The target is a hemerythrin HHE cation binding domain-containing protein from Micromonospora.

Target sequence: MVTSPIQQPTTVLGRALAASGEPRWRERLIVHLGPVRQGFTEHVRITEGPAGRYADLLRTAPRLHRGVRLLVDEHAAIVAALAALQHAVGSSAVSAEEVREQAGNLLRALDRHRRRGADLLWEAYQADLGGGD

Starting minibinder: PSFDELFEDVDDALFFLRDVLEEVKASGDPELLAEYREAMRGKGTPRERAAAAVAFVERHAGQLPRVARELRARM

Modelled complex:
Amino acid sequence: MVTSPIQQPTTVLGRALAASGEPRWRERLIVHLGPVRQGFTEHVRITEGPAGRYADLLRTAPRLHRGVRLLVDEHAAIVAALAALQHAVGSSAVSAEEVREQAGNLLRALDRHRRRGADLLWEAYQADLGGGD
Amino acid sequence: PSFDELFEDVDDALFFLRDVLEEVKASGDPELLAEYREAMRGKGTPRERAAAAVAFVERHAGQLPRVARELRARM
Repeated sequence: MVTSPIQQPTTVLGRALAASGEPRWRERLIVHLGPVRQGFTEHVRITEGPAGRYADLLRTAPRLHRGVRLLVDEHAAIVAALAALQHAVGSSAVSAEEVREQAGNLLRALDRHRRRGADLLWEAYQADLGGGD
Repeated sequence: PSFDELFEDVDDALFFLRDVLEEVKASGDPELLAEYREAMRGKGTPRERAAAAVAFVERHAGQLPRVARELRARM
């Protein structure tokens, strides 16, 4: 079974970011960052792992190779950004403002990645469906 | 079941749509494929098509055992 394991954890992280004026805000952010990291790791496995969804997509729609490559490049960038944010949240030397900026950038990157992935899949499906529409 | 009960997000639904279409094509039944295309007609968003595909799989579960099993696992 293939599911997208990152949507709910990302929403929860965004809510935690919005509550950044409360005591122990950074500790709460760390708690919600873990599920996002775990969910994204699973997403990477499901999509680009052996016998994953991207290999299956390219078997039936090889014209999408460049689009899939770009999504895979984004995977590496987001994994790195998640690791950087986790380090920043746990470091007293990194200001709350910098943590907030990094978290916001990460959330935007995750959303952009989701939209690009959905657009690619939608275009592939429309083409495969056919029928002169 | 609602979209949120069946699917994690739009990507999940799009993979399901492809899985259904692939099994329909693999059946080798041109009438089934034509019926699938008609079920998608007028549905302009992934969410609308996902709902139509769920209903389609439920109607044709005997001919589409793999996606029928996948759908039940989501319920």

All structures and mutation effects here come from computational prediction, not measurement.

## Step 1: Phe15→Trp

Binder Phe15, in helix 1, rests against target Arg53 and Leu121. Tryptophan gives a predicted gain, and the variant becomes the incumbent. Trp15 keeps both partners, and its larger ring may cover the arginine and leucine side chains more fully.

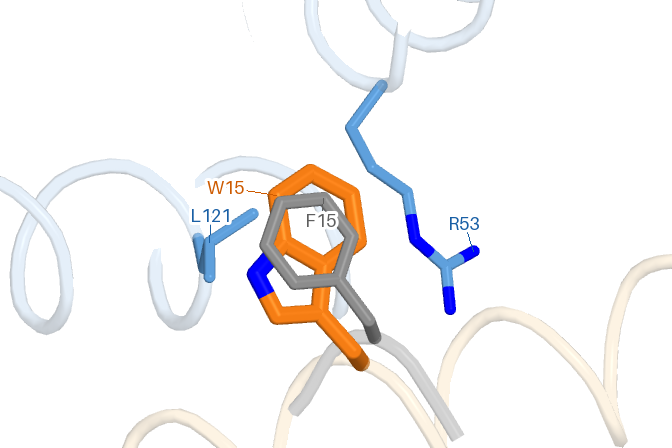
Phe15→Trp, with the old side chain in gray, the new one in orange, and target Arg53 and Leu121 in blue. In every panel, a dashed line is a polar contact in that particular model; the text goes by what most predictions agree on, which may be fewer bonds.

## Step 2: Asp11→Tyr/Leu17→Val/Asp19→Glu/Thr45→Met

Along helix 1, Asp11 touches target Ala118, Leu17 meets target Tyr125, and Asp19 forms a salt bridge with target Arg53. Loop residue Thr45 grazes target Trp122.

The result is a large predicted loss. The binder shifts, with Tyr11 against target Arg114, Gly117 and Ala118, while Met45 stays peripheral. Val17 no longer reaches target Tyr125, and Glu19 drops the salt bridge. Either could contribute, but their effects cannot be separated.

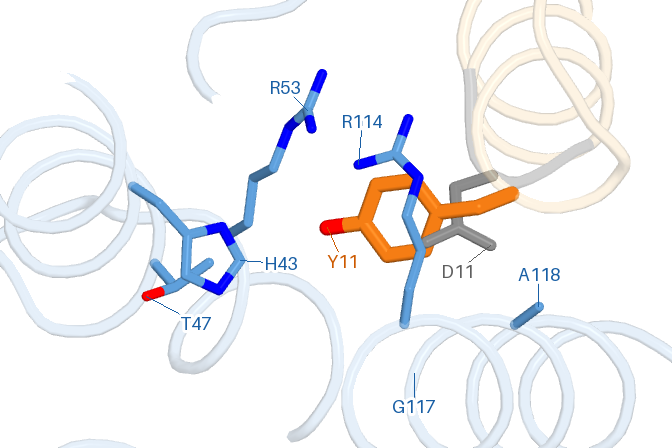
Asp11→Tyr, with target residues including Arg114, Gly117 and Ala118.

## Step 3: Asp9→Asn/Tyr36→Arg/Arg37→Lys/Ala73→Ser

In helix 2, Tyr36 hydrogen-bonds to target Tyr125 and lies against it and Leu129. Binder Arg37 bonds to the backbone of target Leu129 and pairs with Asp133. Binder Asp9 skims target Ser4 and Gln7, and Ala73 of the binder has no stable partner.

This is a much poorer predicted binder, with no reliable placement on the target. Putting a charge where an aromatic ring met a hydrophobic patch is one plausible cause.

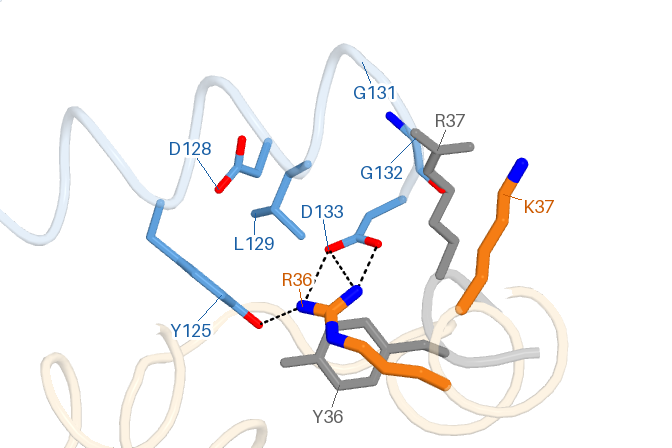
Tyr36→Arg/Arg37→Lys, with target residues including Tyr125, Leu129 and Asp133.

## Step 4: Trp15→Phe/Tyr36→Leu/Thr45→Leu/Ala73→Tyr

Binder Trp15 covers target Arg53 and Leu121, and Tyr36 engages target Tyr125 and Leu129. Binder Thr45 and Ala73 make little or no contact.

A large predicted loss follows, and the binding geometry becomes uncertain. Phe15 undoes the gain of step 1, and Leu36 lacks tyrosine's ring and hydroxyl, so both are suspects.

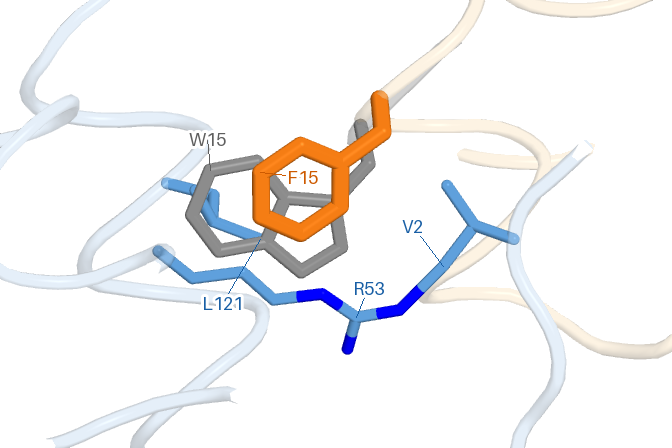
Trp15→Phe beside target Val2, Arg53 and Leu121.

## Step 5: Lys25→Ala

Lys25, in helix 1, donates a hydrogen bond to the backbone of target Asp128. The alanine variant is a poorer predicted binder. Ala25 makes no lasting contact, which suggests that this position needs a long polar side chain to reach the target.

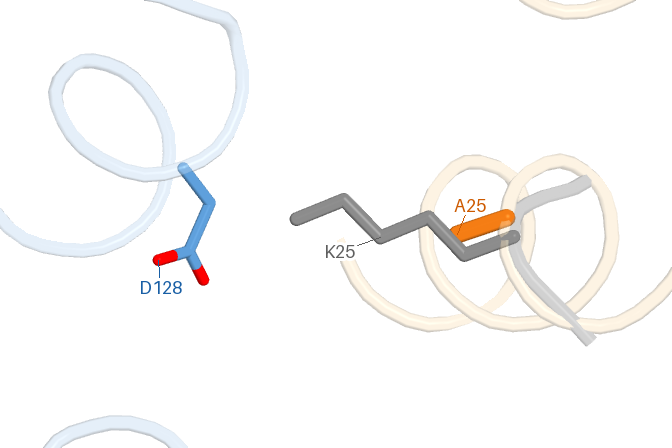
Lys25→Ala with target Asp128.

## Step 6: Asp12→Lys/Arg37→Tyr/Arg49→Glu/Ala73→Leu

Binder Arg37 holds target Leu129 and Asp133, while Arg49, in helix 3, lies on target Trp122. Binder Asp12 brushes target Val2, and binder Ala73 has no regular contact.

The combination brings a large predicted loss and cannot be docked with confidence. Two charge reversals and the removal of Arg37's salt bridge are possible causes, but no contacts are available to distinguish them.

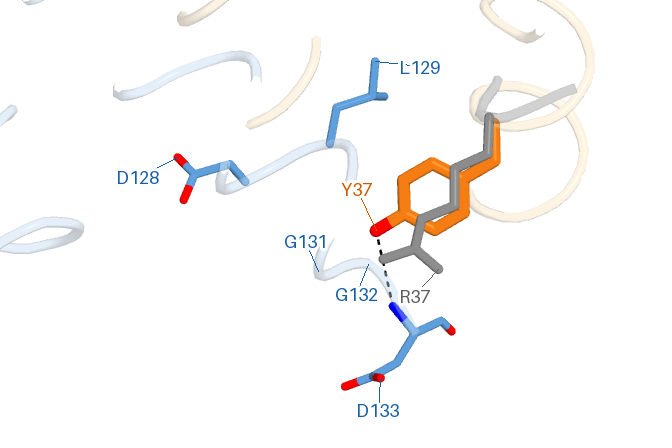
Arg37→Tyr, with target residues including Asp128, Leu129 and Asp133.

## Step 7: Glu8→Leu/Trp15→Gln/Arg18→Lys/Asp19→Trp

Glu8, in the loop before helix 1, touches target Thr3. Binder Trp15 and Asp19 both engage target Arg53. Binder Arg18 sits near that like charge, bonding to target Asp56 and Thr60 and touching Leu57.

The variant is a far poorer predicted binder, and its position is unresolved. Removing both the ring and the counter-charge beside target Arg53 may be part of the reason.

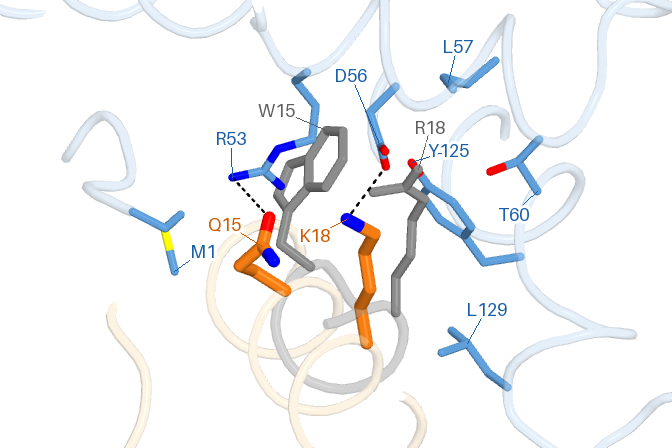
Trp15→Gln/Arg18→Lys, with target residues including Arg53, Asp56, Leu57 and Thr60.

## Step 8: Glu22→Pro

Binder Glu22 forms a salt bridge with target Arg59, touches Thr60 and lies near the like-charged Asp128. Proline causes a large predicted loss, leaving no trustworthy bound arrangement. It has neither a charge nor a backbone amide hydrogen, so it probably distorts helix 1 as well as removing the bridge.

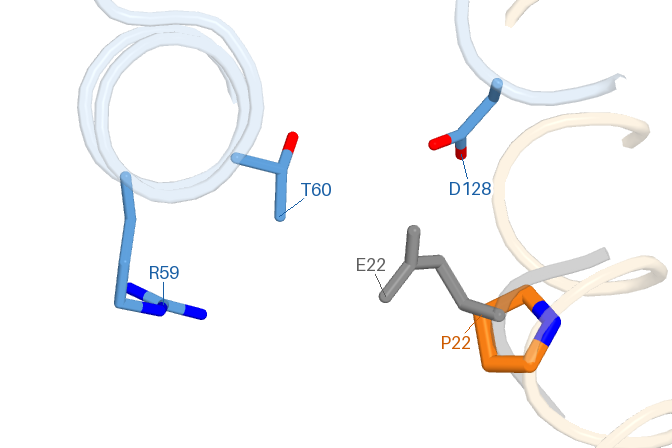
Glu22→Pro with target Arg59, Thr60 and Asp128.

## Step 9: Leu21→Met/Arg37→Leu

Leu21, in helix 1, nestles among target Tyr125, Asp128 and Leu129. Binder Arg37 contacts target Leu129 and Asp133.

Together the mutations make a much poorer predicted binder with no dependable placement. Flexible methionine may fit less snugly, and Leu37 cannot make arginine's polar bonds, but neither explanation is established.

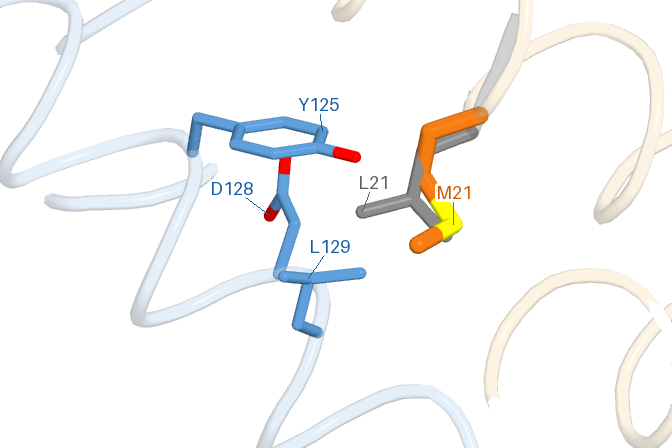
Leu21→Met beside target Tyr125, Asp128 and Leu129.

## Step 10: Glu8→Tyr/Arg49→Ser

Binder Glu8 touches target Thr3, and Arg49 leans on target Trp122. The pair yields a predicted gain and joins Trp15 in the incumbent.

Tyr8 spreads along the target's N-terminal loop from Val2 to Pro5, while the small Ser49 still reaches target Trp122. The broader loop contact may help, although neither mutation is tested alone.

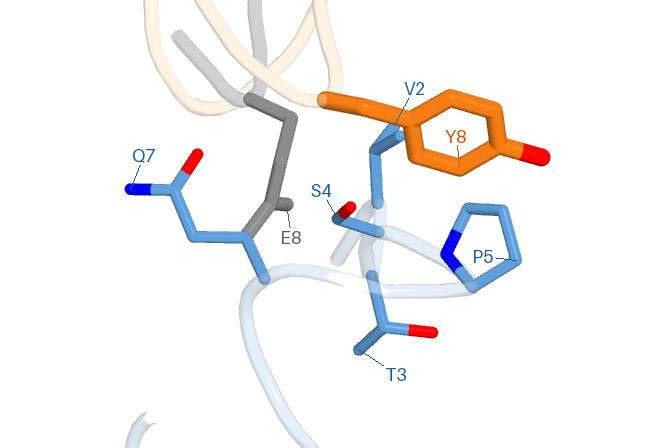
Glu8→Tyr with target Val2, Thr3, Ser4, Pro5 and Gln7.

## Step 11: Leu14→Val

Leu14, in helix 1, fits against target Ala118, Leu121 and Trp122. Shortening it produces a large predicted loss.

Val14 retains target Leu121 and Trp122 but gives up Ala118, and binder Tyr8 and Trp15 also shed contacts. In this background, valine probably leaves the hydrophobic face of the target helix underfilled.

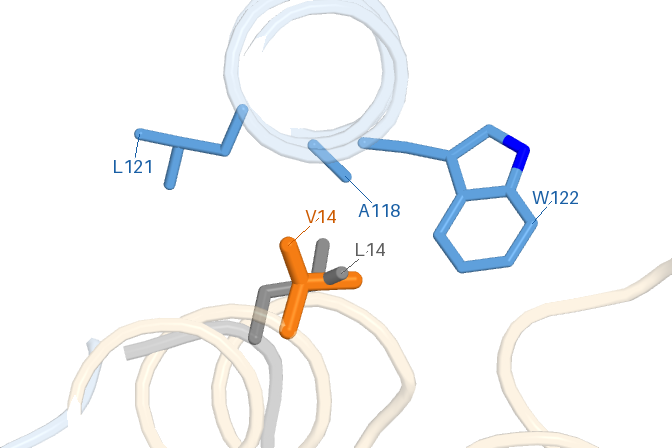
Leu14→Val beside target Ala118, Leu121 and Trp122.

## Step 12: Arg18→Ile/Asp19→Trp/Leu33→Arg/Ser49→Leu

Binder Arg18 bonds to target Asp56 and Thr60, Asp19 pairs with target Arg53, and Ser49 touches target Trp122. Leu33, in helix 2, has no consistent target partner.

The outcome is a large predicted loss. Ile18 moves onto target Leu121 and Tyr125, Trp19 meets target Arg53 without a salt bridge, and Leu49 keeps target Trp122. Arg33 only grazes target Asp128, and binder Met40 leaves target Leu129. The missing bridge or disturbed helix 2 packing could be responsible.

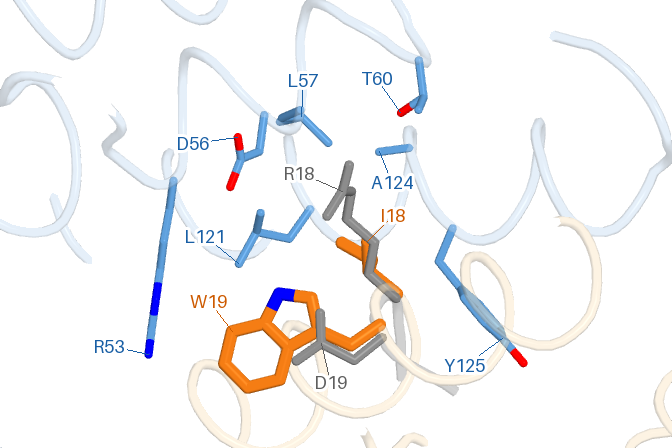
Arg18→Ile/Asp19→Trp, with target residues including Arg53, Asp56, Leu121 and Tyr125.

## Step 13: Tyr8→Glu/Asp11→Glu/Leu14→Val/Arg18→Leu

Binder Tyr8 lines the target's N-terminal loop, Asp11 barely reaches target Arg114, Ala118 and Leu121, and Leu14 covers target Ala118, Leu121 and Trp122. Binder Arg18 bonds to target Asp56 and Thr60 but lies near the target's positive Arg53 and Arg59.

This variant is a better predicted binder and becomes the incumbent. Glu8 hydrogen-bonds to target Ser4 and the Gln7 backbone, and binder Glu8, Asp9 and Glu11 all form salt bridges with target Arg114. Leu18 trades a mixed electrostatic setting for hydrophobic contact with target Leu121 and Tyr125.

Val14 still misses target Ala118, but binder Val10 and the longer Glu11 now cover it. That may explain why a mutation that is costly alone is tolerated here.

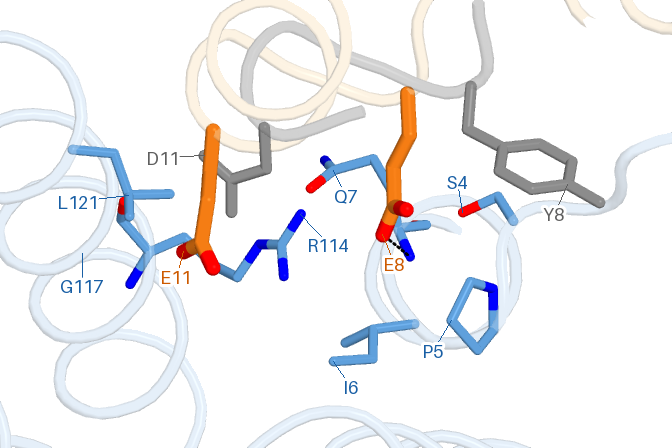
Tyr8→Glu/Asp11→Glu, with target residues including Ser4, Gln7, Arg114 and Leu121.

## Step 14: Leu21→Phe/Arg37→Ile

Binder Leu21 contacts target Tyr125, Asp128 and Leu129, and Arg37 bonds to the backbone of target Leu129. Predicted binding is essentially unchanged, so the incumbent stays.

Phe21 keeps the same partners, while Ile37 only skims the target. Arg37's hydrogen bond therefore seems dispensable here, unless the larger ring compensates. The contacts do not explain why the similar pair in step 9 fares so differently.

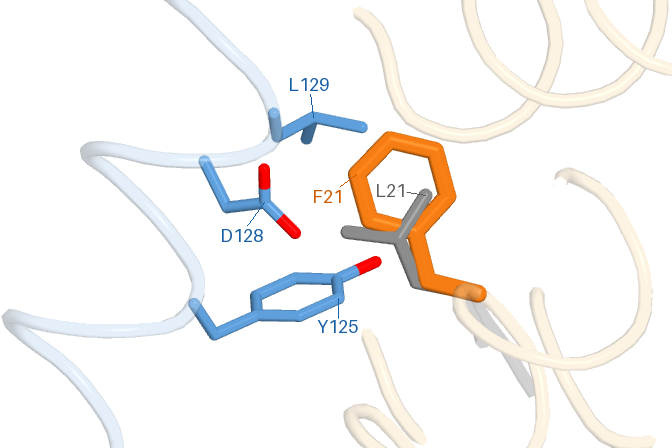
Leu21→Phe with target Tyr125, Asp128 and Leu129.

## Step 15: Asp9→Ser/Val14→Thr/Trp15→Leu/Leu18→Met

Binder Asp9 pairs with target Arg114. Binder Val14, Trp15 and Leu18 surround target Leu121, with Trp15 also reaching target Arg53 and Tyr54.

These mutations give a predicted loss. Thr14 and Met18 preserve their positions' partners, but Leu15 misses target Tyr54, and neither Ser9 nor Glu8 bridges to target Arg114. A thinner charge network and less aromatic surface probably outweigh a new bridge from Glu11 to target Arg53.

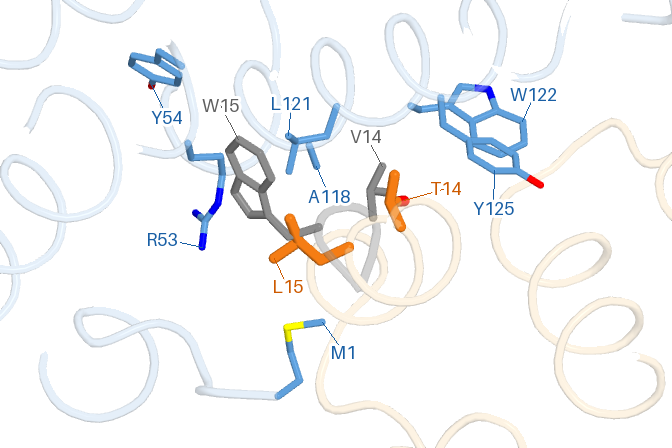
Val14→Thr/Trp15→Leu, with target residues including Arg53, Tyr54, Leu121 and Trp122.

## Step 16: Asp9→Asn/Leu18→Tyr/Tyr36→Arg/Arg37→Phe

Binder Asp9 bridges to target Arg114, and Leu18 sits on target Leu121 and Tyr125. Binder Tyr36 and Arg37 bond to target Tyr125 and Leu129, respectively.

The variant is a far poorer predicted binder, without a credible docking position. Tyr18 may crowd its site, and Asn9 removes a charge. All variants lacking Tyr36 suffer large losses, though none changes it alone.

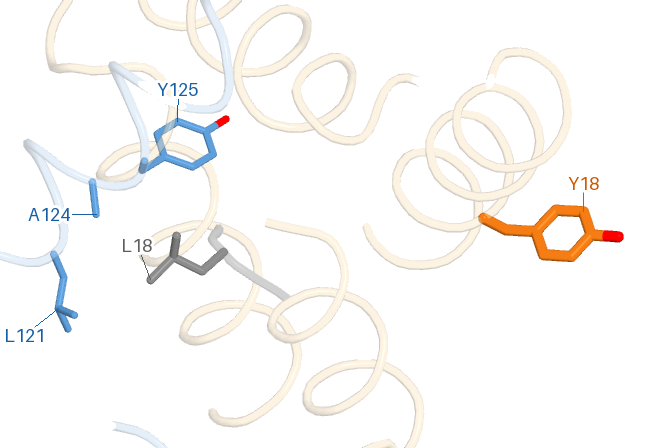
Leu18→Tyr laid onto the incumbent's pose, with target Leu121, Ala124 and Tyr125.

## Overall best and design preferences

The step 13 design ranks highest and is a far better predicted binder than the start. It carries Asp11→Glu/Leu14→Val/Phe15→Trp/Arg18→Leu/Arg49→Ser, with position 8 back at glutamate.

Final sequence: PSFDELFEDVEDAVWFLLDVLEEVKASGDPELLAEYREAMRGKGTPRESAAAAVAFVERHAGQLPRVARELRARM

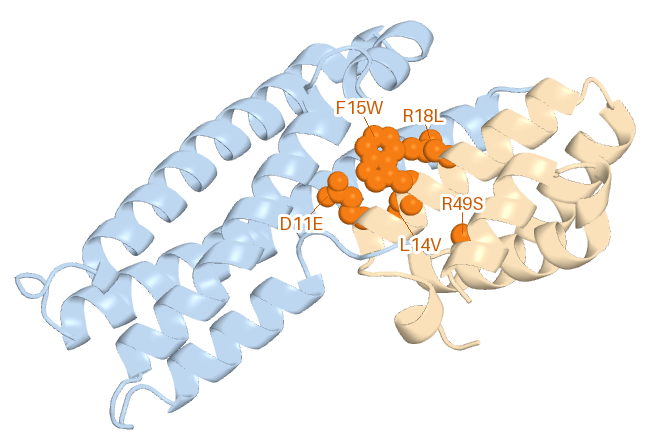
The final complex, with the target in pale blue, the binder in pale orange, and side chains that differ from the start as orange spheres.

The predictions favor a hydrophobic stripe at binder positions 10, 14, 17, 18 and 21, covering target Ala118, Leu121, Trp122, Tyr125 and Leu129. Tryptophan is preferred at position 15, and Tyr36 appears worth keeping for its packing and hydrogen bond. Around this core, they favor acidic residues at 8, 9 and 11 facing target Arg114, Asp19 facing target Arg53, and Lys25 reaching target Asp128. Positions 37 and 49 can do without arginine in some backgrounds.

They disfavor proline at 22, alanine at 25, and shortening position 14 unless neighbors cover target Ala118. Only positions 14, 15, 22 and 25 are tested singly, so the other preferences rest on combined mutations and modelled contacts.